Student: The target is thioredoxin from Alteribacillus: MENETSILLFSKEENLYEEKPYYQALLHLNKQCGNEEMNIKIVSANNNDLVKYLGIKTFPSLYVMEGKNMQSVYEGEADSFNIETFLKKNIRCEKGKEMND

The starting minibinder is: MPVYGFDLHFLFLFFFLEDVKKAKSKEEAKAVVEEYKRGFEENEDYFKRTLSKKAFEDLKAVIDNSLKILNNQ

Modelled complex:
């Protein structure tokens, strides 16, 4: 099976402005880390079946999945640098080895 | 495993339009559009891979047309 990387942002769409640093980090990720098999999806907190299936309790939350396996979770501050640092450590990048330190 | 949700380009458009709307001057609006143009270019390969050709071209056109309008005012 393919080694597919999925990045899932579990989001309260009512509060998108407060989640902007998560969006910015995701946007910056593709500059540093263009993976042909990477997919980014934003999943709504509002009674979404996936939220219930995975038991997601914290919003926003950023999940890194490889195939069907959850690899890591970020639930920290809405700070673009901290989120980018998390992504750099947890995602394989074809364009570069590391994002910013 | 099905992945429910929407793609990054919806958030890109949402924040683009909101930031342009908040701009207090023509010069500030141009700076916003240029910032988002850079973000689009940095993600261009991703958007090409994940969007239909029409959706990709529509996203690009929104940015390019905004800049054209501001440059002509």
């Amino acid at each position: 099976m393919e080694n597919e990387t999925s990045i899932l942002l579990f989001s309260k769409e009512e509060n998108l402005y407060e989640e902007k640093p998560y969006y910015q980090a995701l946007l910056h990720l593709n500059k540093q880390c263009g993976n042909e098999e990477m997919n980014i999806k934003i999943v709504s907190a509002n009674n979404n079946d996936l939220v219930k299936y995975l038991g997601i309790k914290t919003f926003p939350s950023l999940y890194v999945m490889e195939g069907k396996n959850m690899q890591s979770v970020y639930e920290g501050e809405a700070d673009s640098f901290n989120i980018e640092t998390f992504l750099k450590k947890n995602i394989r990048c074809e364009k570069g080895k590391e994002m910013n330190d | 495993m099905p992945v429910y949700g929407f793609d990054l380009h919806f958030l890109f458009l949402f924040f683009f339009l909101e930031d342009v709307k908040k701009a207090k001057s023509k010069e500030e609006a141009k700076a916003v559009v240029e910032e988002y143009k850079r973000g689009f270019e940095e993600n261009e390969d991703y958007f090409k891979r994940t969007l239909s050709k029409k959706a990709f071209e529509d996203l690009k056109a929104v940015i390019d047309n905004s800049l054209k309008i501001l440059n002509n005012q």

All structures and binding effects here are a model's predictions, not measurements.

In the binder, Y4 grazes the target, F6 touches target E13 and I42, and L11 lies against target L16, Y23 and I42. Should we expect Y4→M/F6→I/L11→R to weaken binding?

Tutor: No, better binding is expected, and this becomes the parent sequence. R11 keeps leucine's contacts, adding a salt bridge to target E13 and a hydrogen bond to Y23. I6 retains the backbone hydrogen bond with target I42, while M4 stays peripheral. Arginine's greasy stem and charged tip plausibly suit this mixed patch, though the substitutions share the credit.

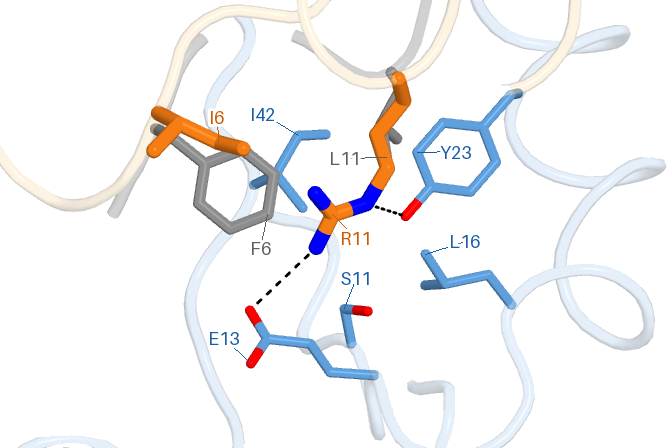
L11→R and F6→I near target E13, L16, Y23 and I42, with old side chains gray, new ones orange and target residues blue. Dashes in these pictures mark polar contacts in a single prediction; the discussion ignores those that don't recur across predictions.

Student: Binder L8 rests on target L26 and L27, and F12 on L27. Is L8→V/F12→W predicted to bind more tightly?

Tutor: No, far more weakly, with no reliable placement on the target. Valine may fall short of these leucines, or tryptophan may crowd them.

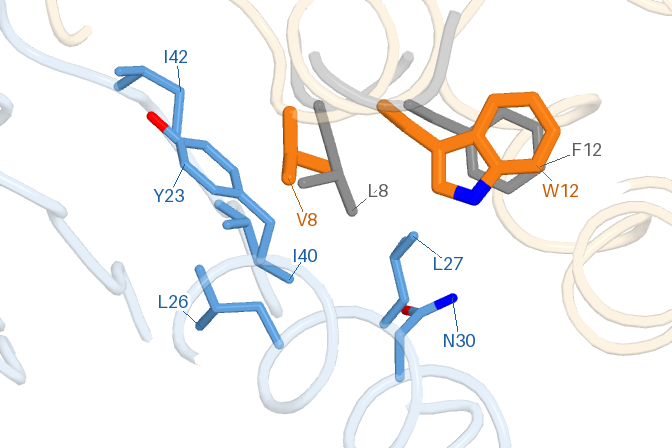
L8→V and F12→W near target Y23, L26 and L27.

Student: Binder R11 pairs with target E13, while E18 and K22 touch target Y17. After R11→S/E18→W/K22→P, is modelled binding more or less avid?

Tutor: Much less avid, it seems, and the binding arrangement is uncertain. Serine lacks arginine's reach and charge, and proline could disrupt the first helix.

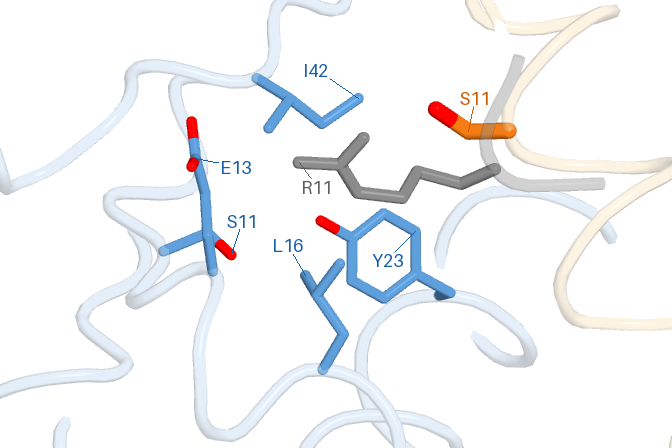
R11→S near target E13, L16, Y23 and I42.

Student: Binder F14 touches target L16, and G39 makes no lasting contact. Does F14→H/G39→T give a better or worse predicted binder?

Tutor: A better one, so both carry forward. H14 still meets target L16, and T39 reaches L27 from the second helix, although binder E18 leaves target Y17. Threonine may fill a gap that glycine leaves, but its contribution isn't isolated.

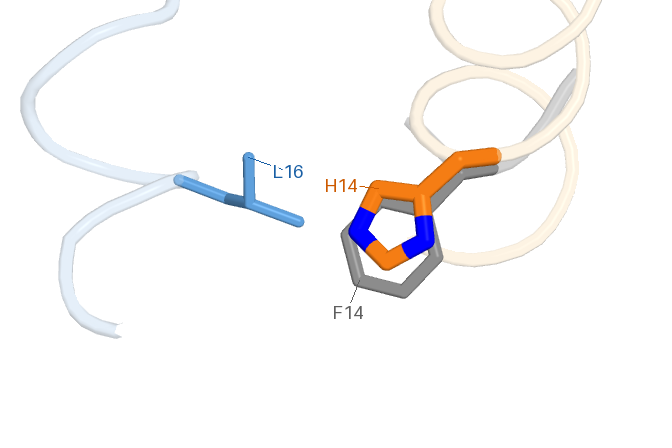
F14→H beside target L16.

Student: Binder M4 and G5 skim the target strand around I42 and V43, and L8 contacts target L26, L27 and I40. What's the computed outcome of M4→G/G5→E/L8→M?

Tutor: A reduction. G4 forms a backbone hydrogen bond with target S44, E5 meets K41, and M8 trades I40 for Y23 and I42. Meanwhile, binder V3 and D7 lose target K41. The rearranged loop may fit less well despite its new contacts.

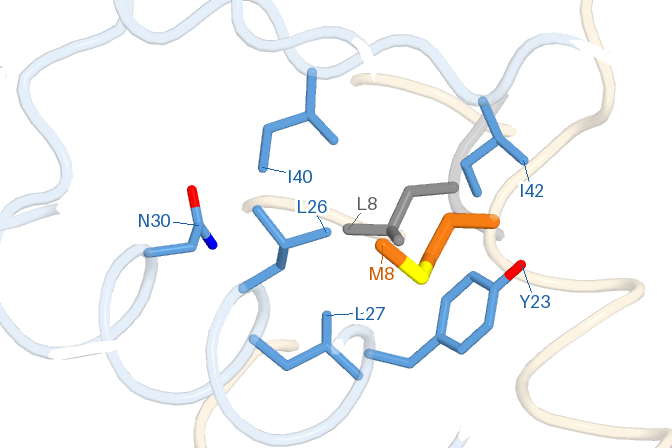
L8→M among target Y23, L26, L27, I40 and I42.

Student: Binder H9 has no consistent target partner. Combining its substitution with those same loop changes, should M4→G/G5→E/H9→N bind more tightly or loosely than the parent sequence?

Tutor: Far more loosely, by prediction. G4 again bonds to target S44, and E5 takes over D7's salt bridge to target K41. N9 stays off the interface. These contacts don't explain so large a drop.

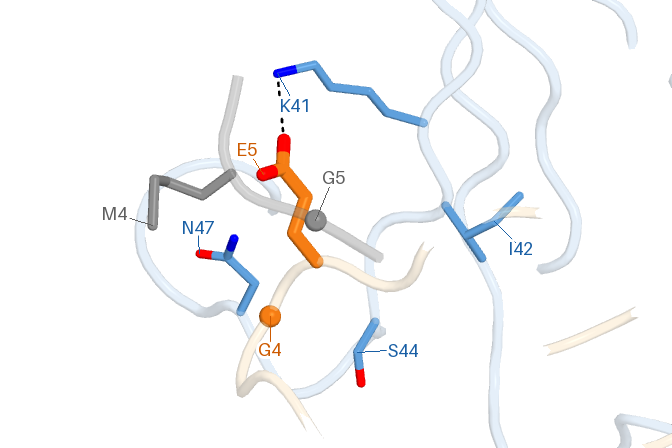
M4→G and G5→E near target K41, I42 and S44, with the old binder overlaid on the new pose.

Student: Binder M1 lies against target L50 and Y53, and D7 pairs with target K41. Would you anticipate weaker binding from M1→N/D7→V?

Tutor: Yes, much weaker binding is anticipated, and the model finds no convincing complex. Asparagine offers less hydrophobic surface, and valine cannot pair with lysine. Aspartate just before a helix can also stabilize its start, so the damage may be partly structural.

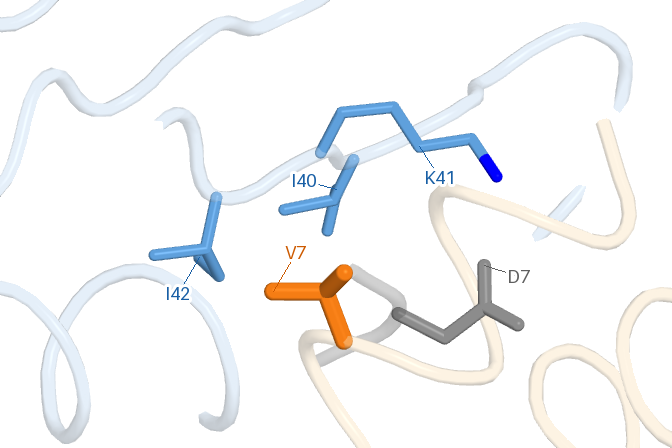
D7→V near target I40, K41 and I42, with the mutant overlaid on the parent sequence's pose.

Student: Binder G5 grazes target I42, while F10 and E18 lack steady contacts. Is G5→E/F10→K/E18→M modelled as a tighter binder?

Tutor: No, modelled binding is weaker. E5 again pairs with target K41 as binder V3 and D7 let go. K10 finds no partner, and M18 only brushes target Y17. Glutamate seems to exchange contacts rather than add them.

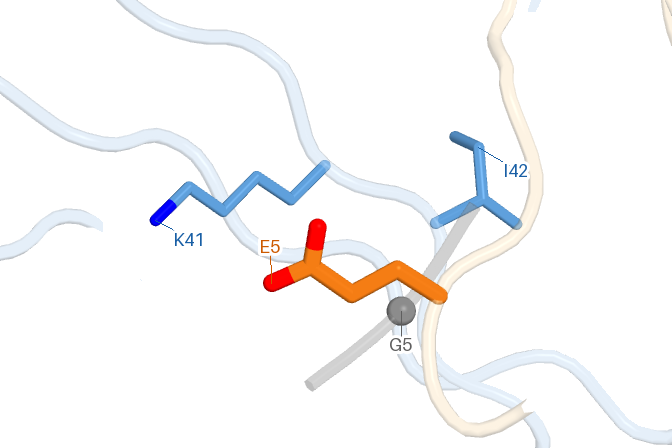
G5→E beside target K41 and I42.

Student: Binder R11 spans target E13, L16, Y23 and I42, while M4 and D45 touch only lightly. Does M4→G/R11→P/D45→S raise or lower predicted binding?

Tutor: It appears to lower it. P11 keeps only target Y23, G4 remains marginal, and S45 makes no lasting contact. Losing arginine's polar bonds and broad coverage is a likely cause.

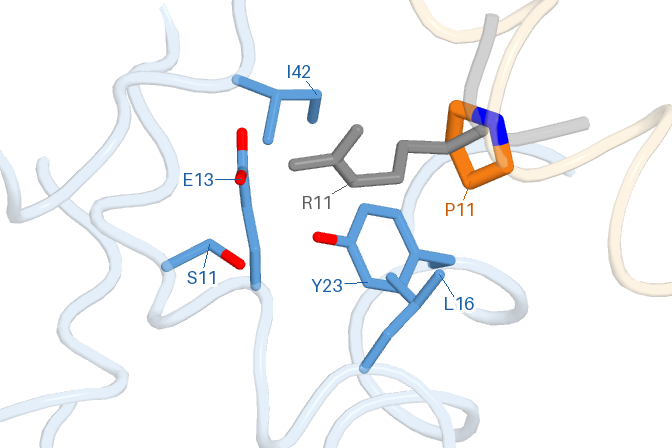
R11→P near target E13, L16, Y23 and I42.

Student: M1→N/R11→A alters the binder's contact with target L50 and Y53, along with that same arginine. Is a better or worse binder expected?

Tutor: A worse one. A11 reaches only target Y23, N1 merely brushes K41, and binder I6 loses its backbone bond to target I42. Alanine suits helices, so the trouble at position 11 probably goes beyond proline's backbone constraints, although M1→N clouds the comparison.

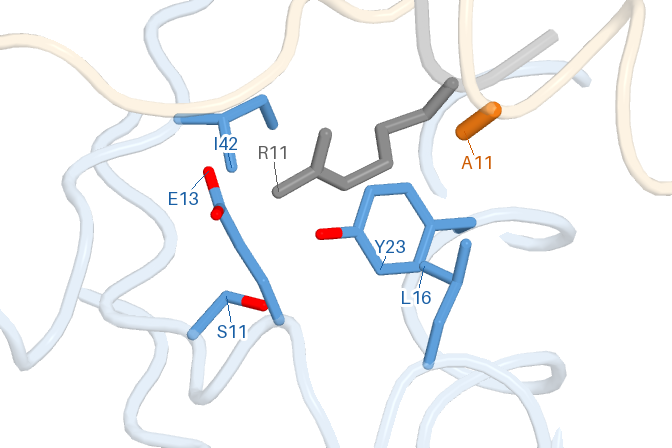
R11→A near target E13, L16, Y23 and I42.

Student: On the binder's second helix, E42 pairs with target K31, and R49 hydrogen-bonds to the backbone of target N35 and M38. What does the model predict for E42→Y/R49→F?

Tutor: Reduced binding. Y42 leans on target H28 and K31, and F49 on E36, but the salt bridge and backbone bonds disappear. This polar edge seems to prefer charged partners to aromatic rings.

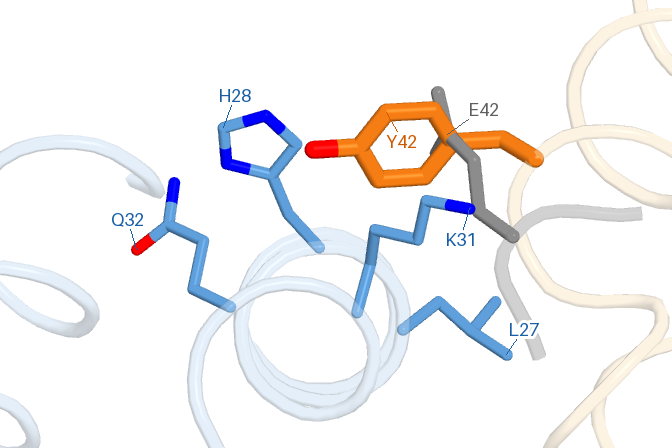
E42→Y near target H28 and K31.

Student: Binder M4 skims target V43 and N48, I6 holds target I42, and F12 touches target L27. Should M4→L/I6→L/F12→Y bind more tightly or loosely?

Tutor: Neither; predicted binding is about the same, and the parent sequence stays. Each replacement keeps its predecessor's contacts. The backbone bond at position 6 needs no particular side chain, and tyrosine preserves the ring at 12, which probably explains the tolerance.

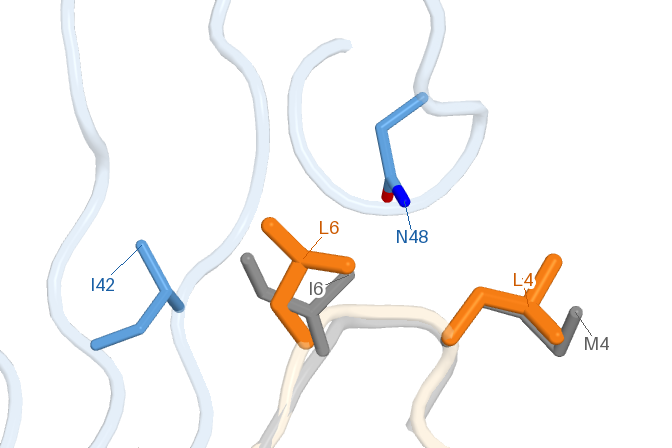
I6→L and M4→L near target I42 and N48.

Student: Binder D7 pairs with target K41, while Y46 touches target N30 and I40 and hydrogen-bonds to I40's backbone. Would you expect D7→N/Y46→H to bind less well?

Tutor: Yes, weaker binding is expected. N7 holds target K41 through a hydrogen bond instead of a salt bridge, and H46 keeps N30 but loses I40. Histidine is probably too short to replace tyrosine's hydroxyl.

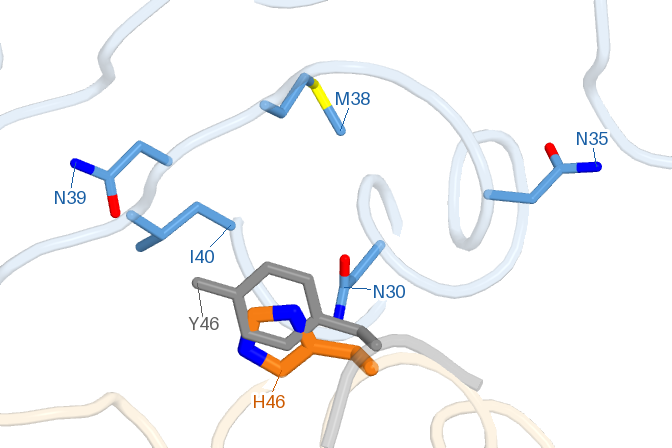
Y46→H near target N30 and I40.

Student: Binder D45 just brushes target N35, and F47 just brushes target L27. Does D45→S/F47→W bind more tightly in the model?

Tutor: Yes, it is predicted to, and it becomes the parent sequence. W47 settles against target L27, while S45 has no steady partner. The larger ring plausibly covers that leucine better, though neither substitution appears alone. Binder D7 loses its salt bridge to target K41, so that pair seems dispensable.

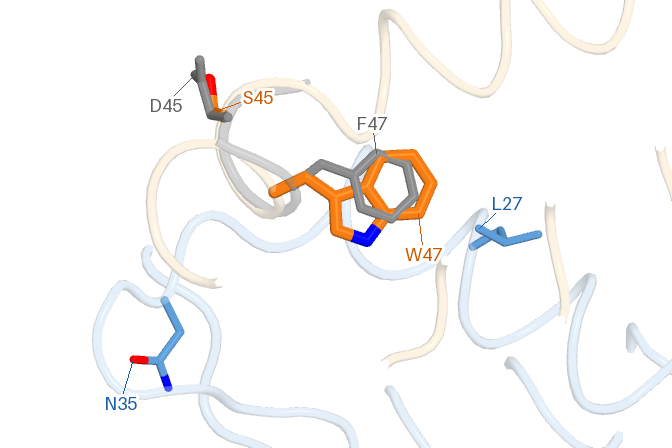
F47→W and D45→S near target L27 and N35.

Student: Binder F15 sits among target L16, Y17, K20 and Y23, and N43 hydrogen-bonds to target N30 and L27's backbone. After F15→R/N43→S, is predicted binding more or less avid?

Tutor: Far less avid, it seems, with no dependable docked structure. Arginine would bring positive charge into a largely hydrophobic site beside target K20, and serine may be too short for asparagine's bonds. Either could be responsible.

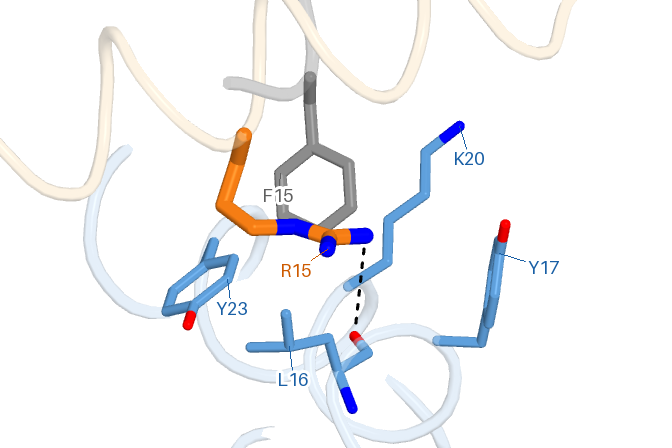
F15→R among target L16, Y17, K20 and Y23.

Student: Binder G5 lies near target I42 and V43, and L8 contacts target L26, L27 and I40. With M4 left in place, does G5→E/L8→M make a better or worse modelled binder?

Tutor: A worse one. E5 meets target K41, and M8 trades I40 for Y23. Binder Y46 also loses its backbone bond to target I40, suggesting a less snug fit. Every mutant carrying G5→E fares worse, so methionine can't be singled out.

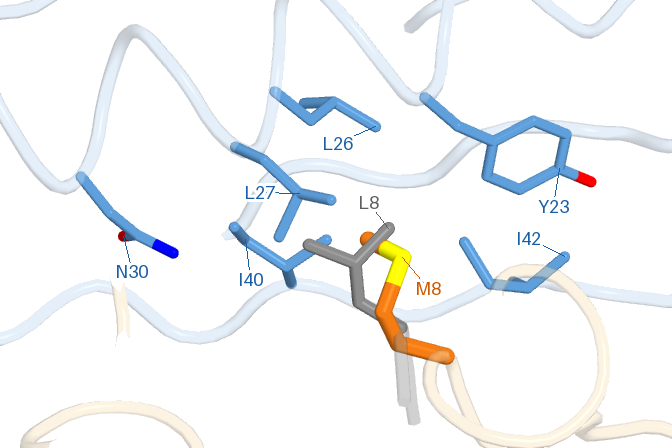
L8→M among target Y23, L26, L27 and I40.

Student: Binder Y46 hydrogen-bonds to the backbone of target I40, and R49 to that of N35, E36 and M38. What's the predicted outcome of Y46→W/R49→M?

Tutor: A reduction. W46 still touches target N30 and I40, but without the hydrogen bond, and M49 only grazes N35. Binder D7 regains target K41, yet that doesn't compensate. As with histidine at 46 and phenylalanine at 49, losing bonds to the target's backbone is the likely cost.

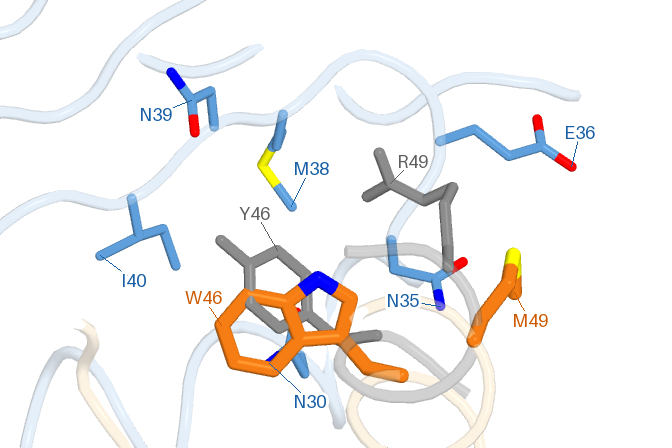
Y46→W and R49→M near target N30, N35, E36, M38 and I40.

Student: Which design comes out best overall?

Tutor: The one carrying Y4→M/F6→I/L11→R/F14→H/G39→T/D45→S/F47→W. It is predicted to bind far better than the starting design, with a confidently modelled interface. Its sequence is: MPVMGIDLHFRFLHFFLEDVKKAKSKEEAKAVVEEYKRTFEENESYWKRTLSKKAFEDLKAVIDNSLKILNNQ

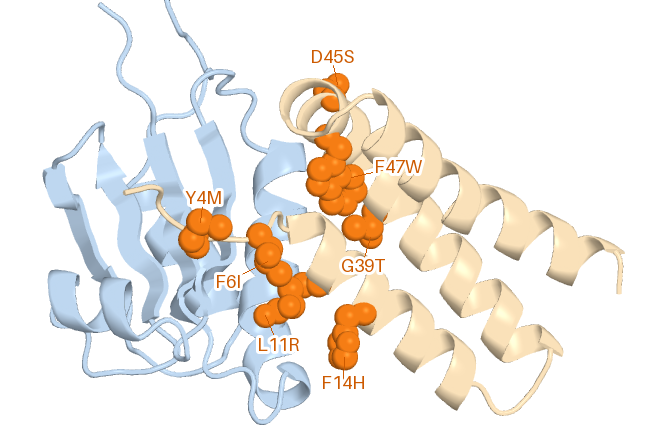
The final complex, with the target pale blue, the binder pale orange and side chains that differ from the start as orange spheres.

Student: What does this target want from a binder?

Tutor: The predictions favor hydrophobic cover for its helical face: binder L8 against target L26, L27 and I40, F15 among target L16, Y17, K20 and Y23, and phenylalanine or tyrosine at 12, with T39 and W47 also meeting target L27. Binder position 6 takes isoleucine or leucine while its backbone pairs with target I42.

Around that core, they favor polar side chains with enough reach. Binder R11 serves target E13 and Y23, D19 pairs with K20, and E42 with K31. Binder N43, Y46 and R49 supply hydrogen bonds to the target's backbone.

They disfavor mutants that shorten R11, put glutamate at 5 or valine at 7, shrink L8, charge position 15, introduce proline into the first helix, or replace the second helix's polar anchors. Because the substitutions all come in groups, these preferences for individual positions remain inferences.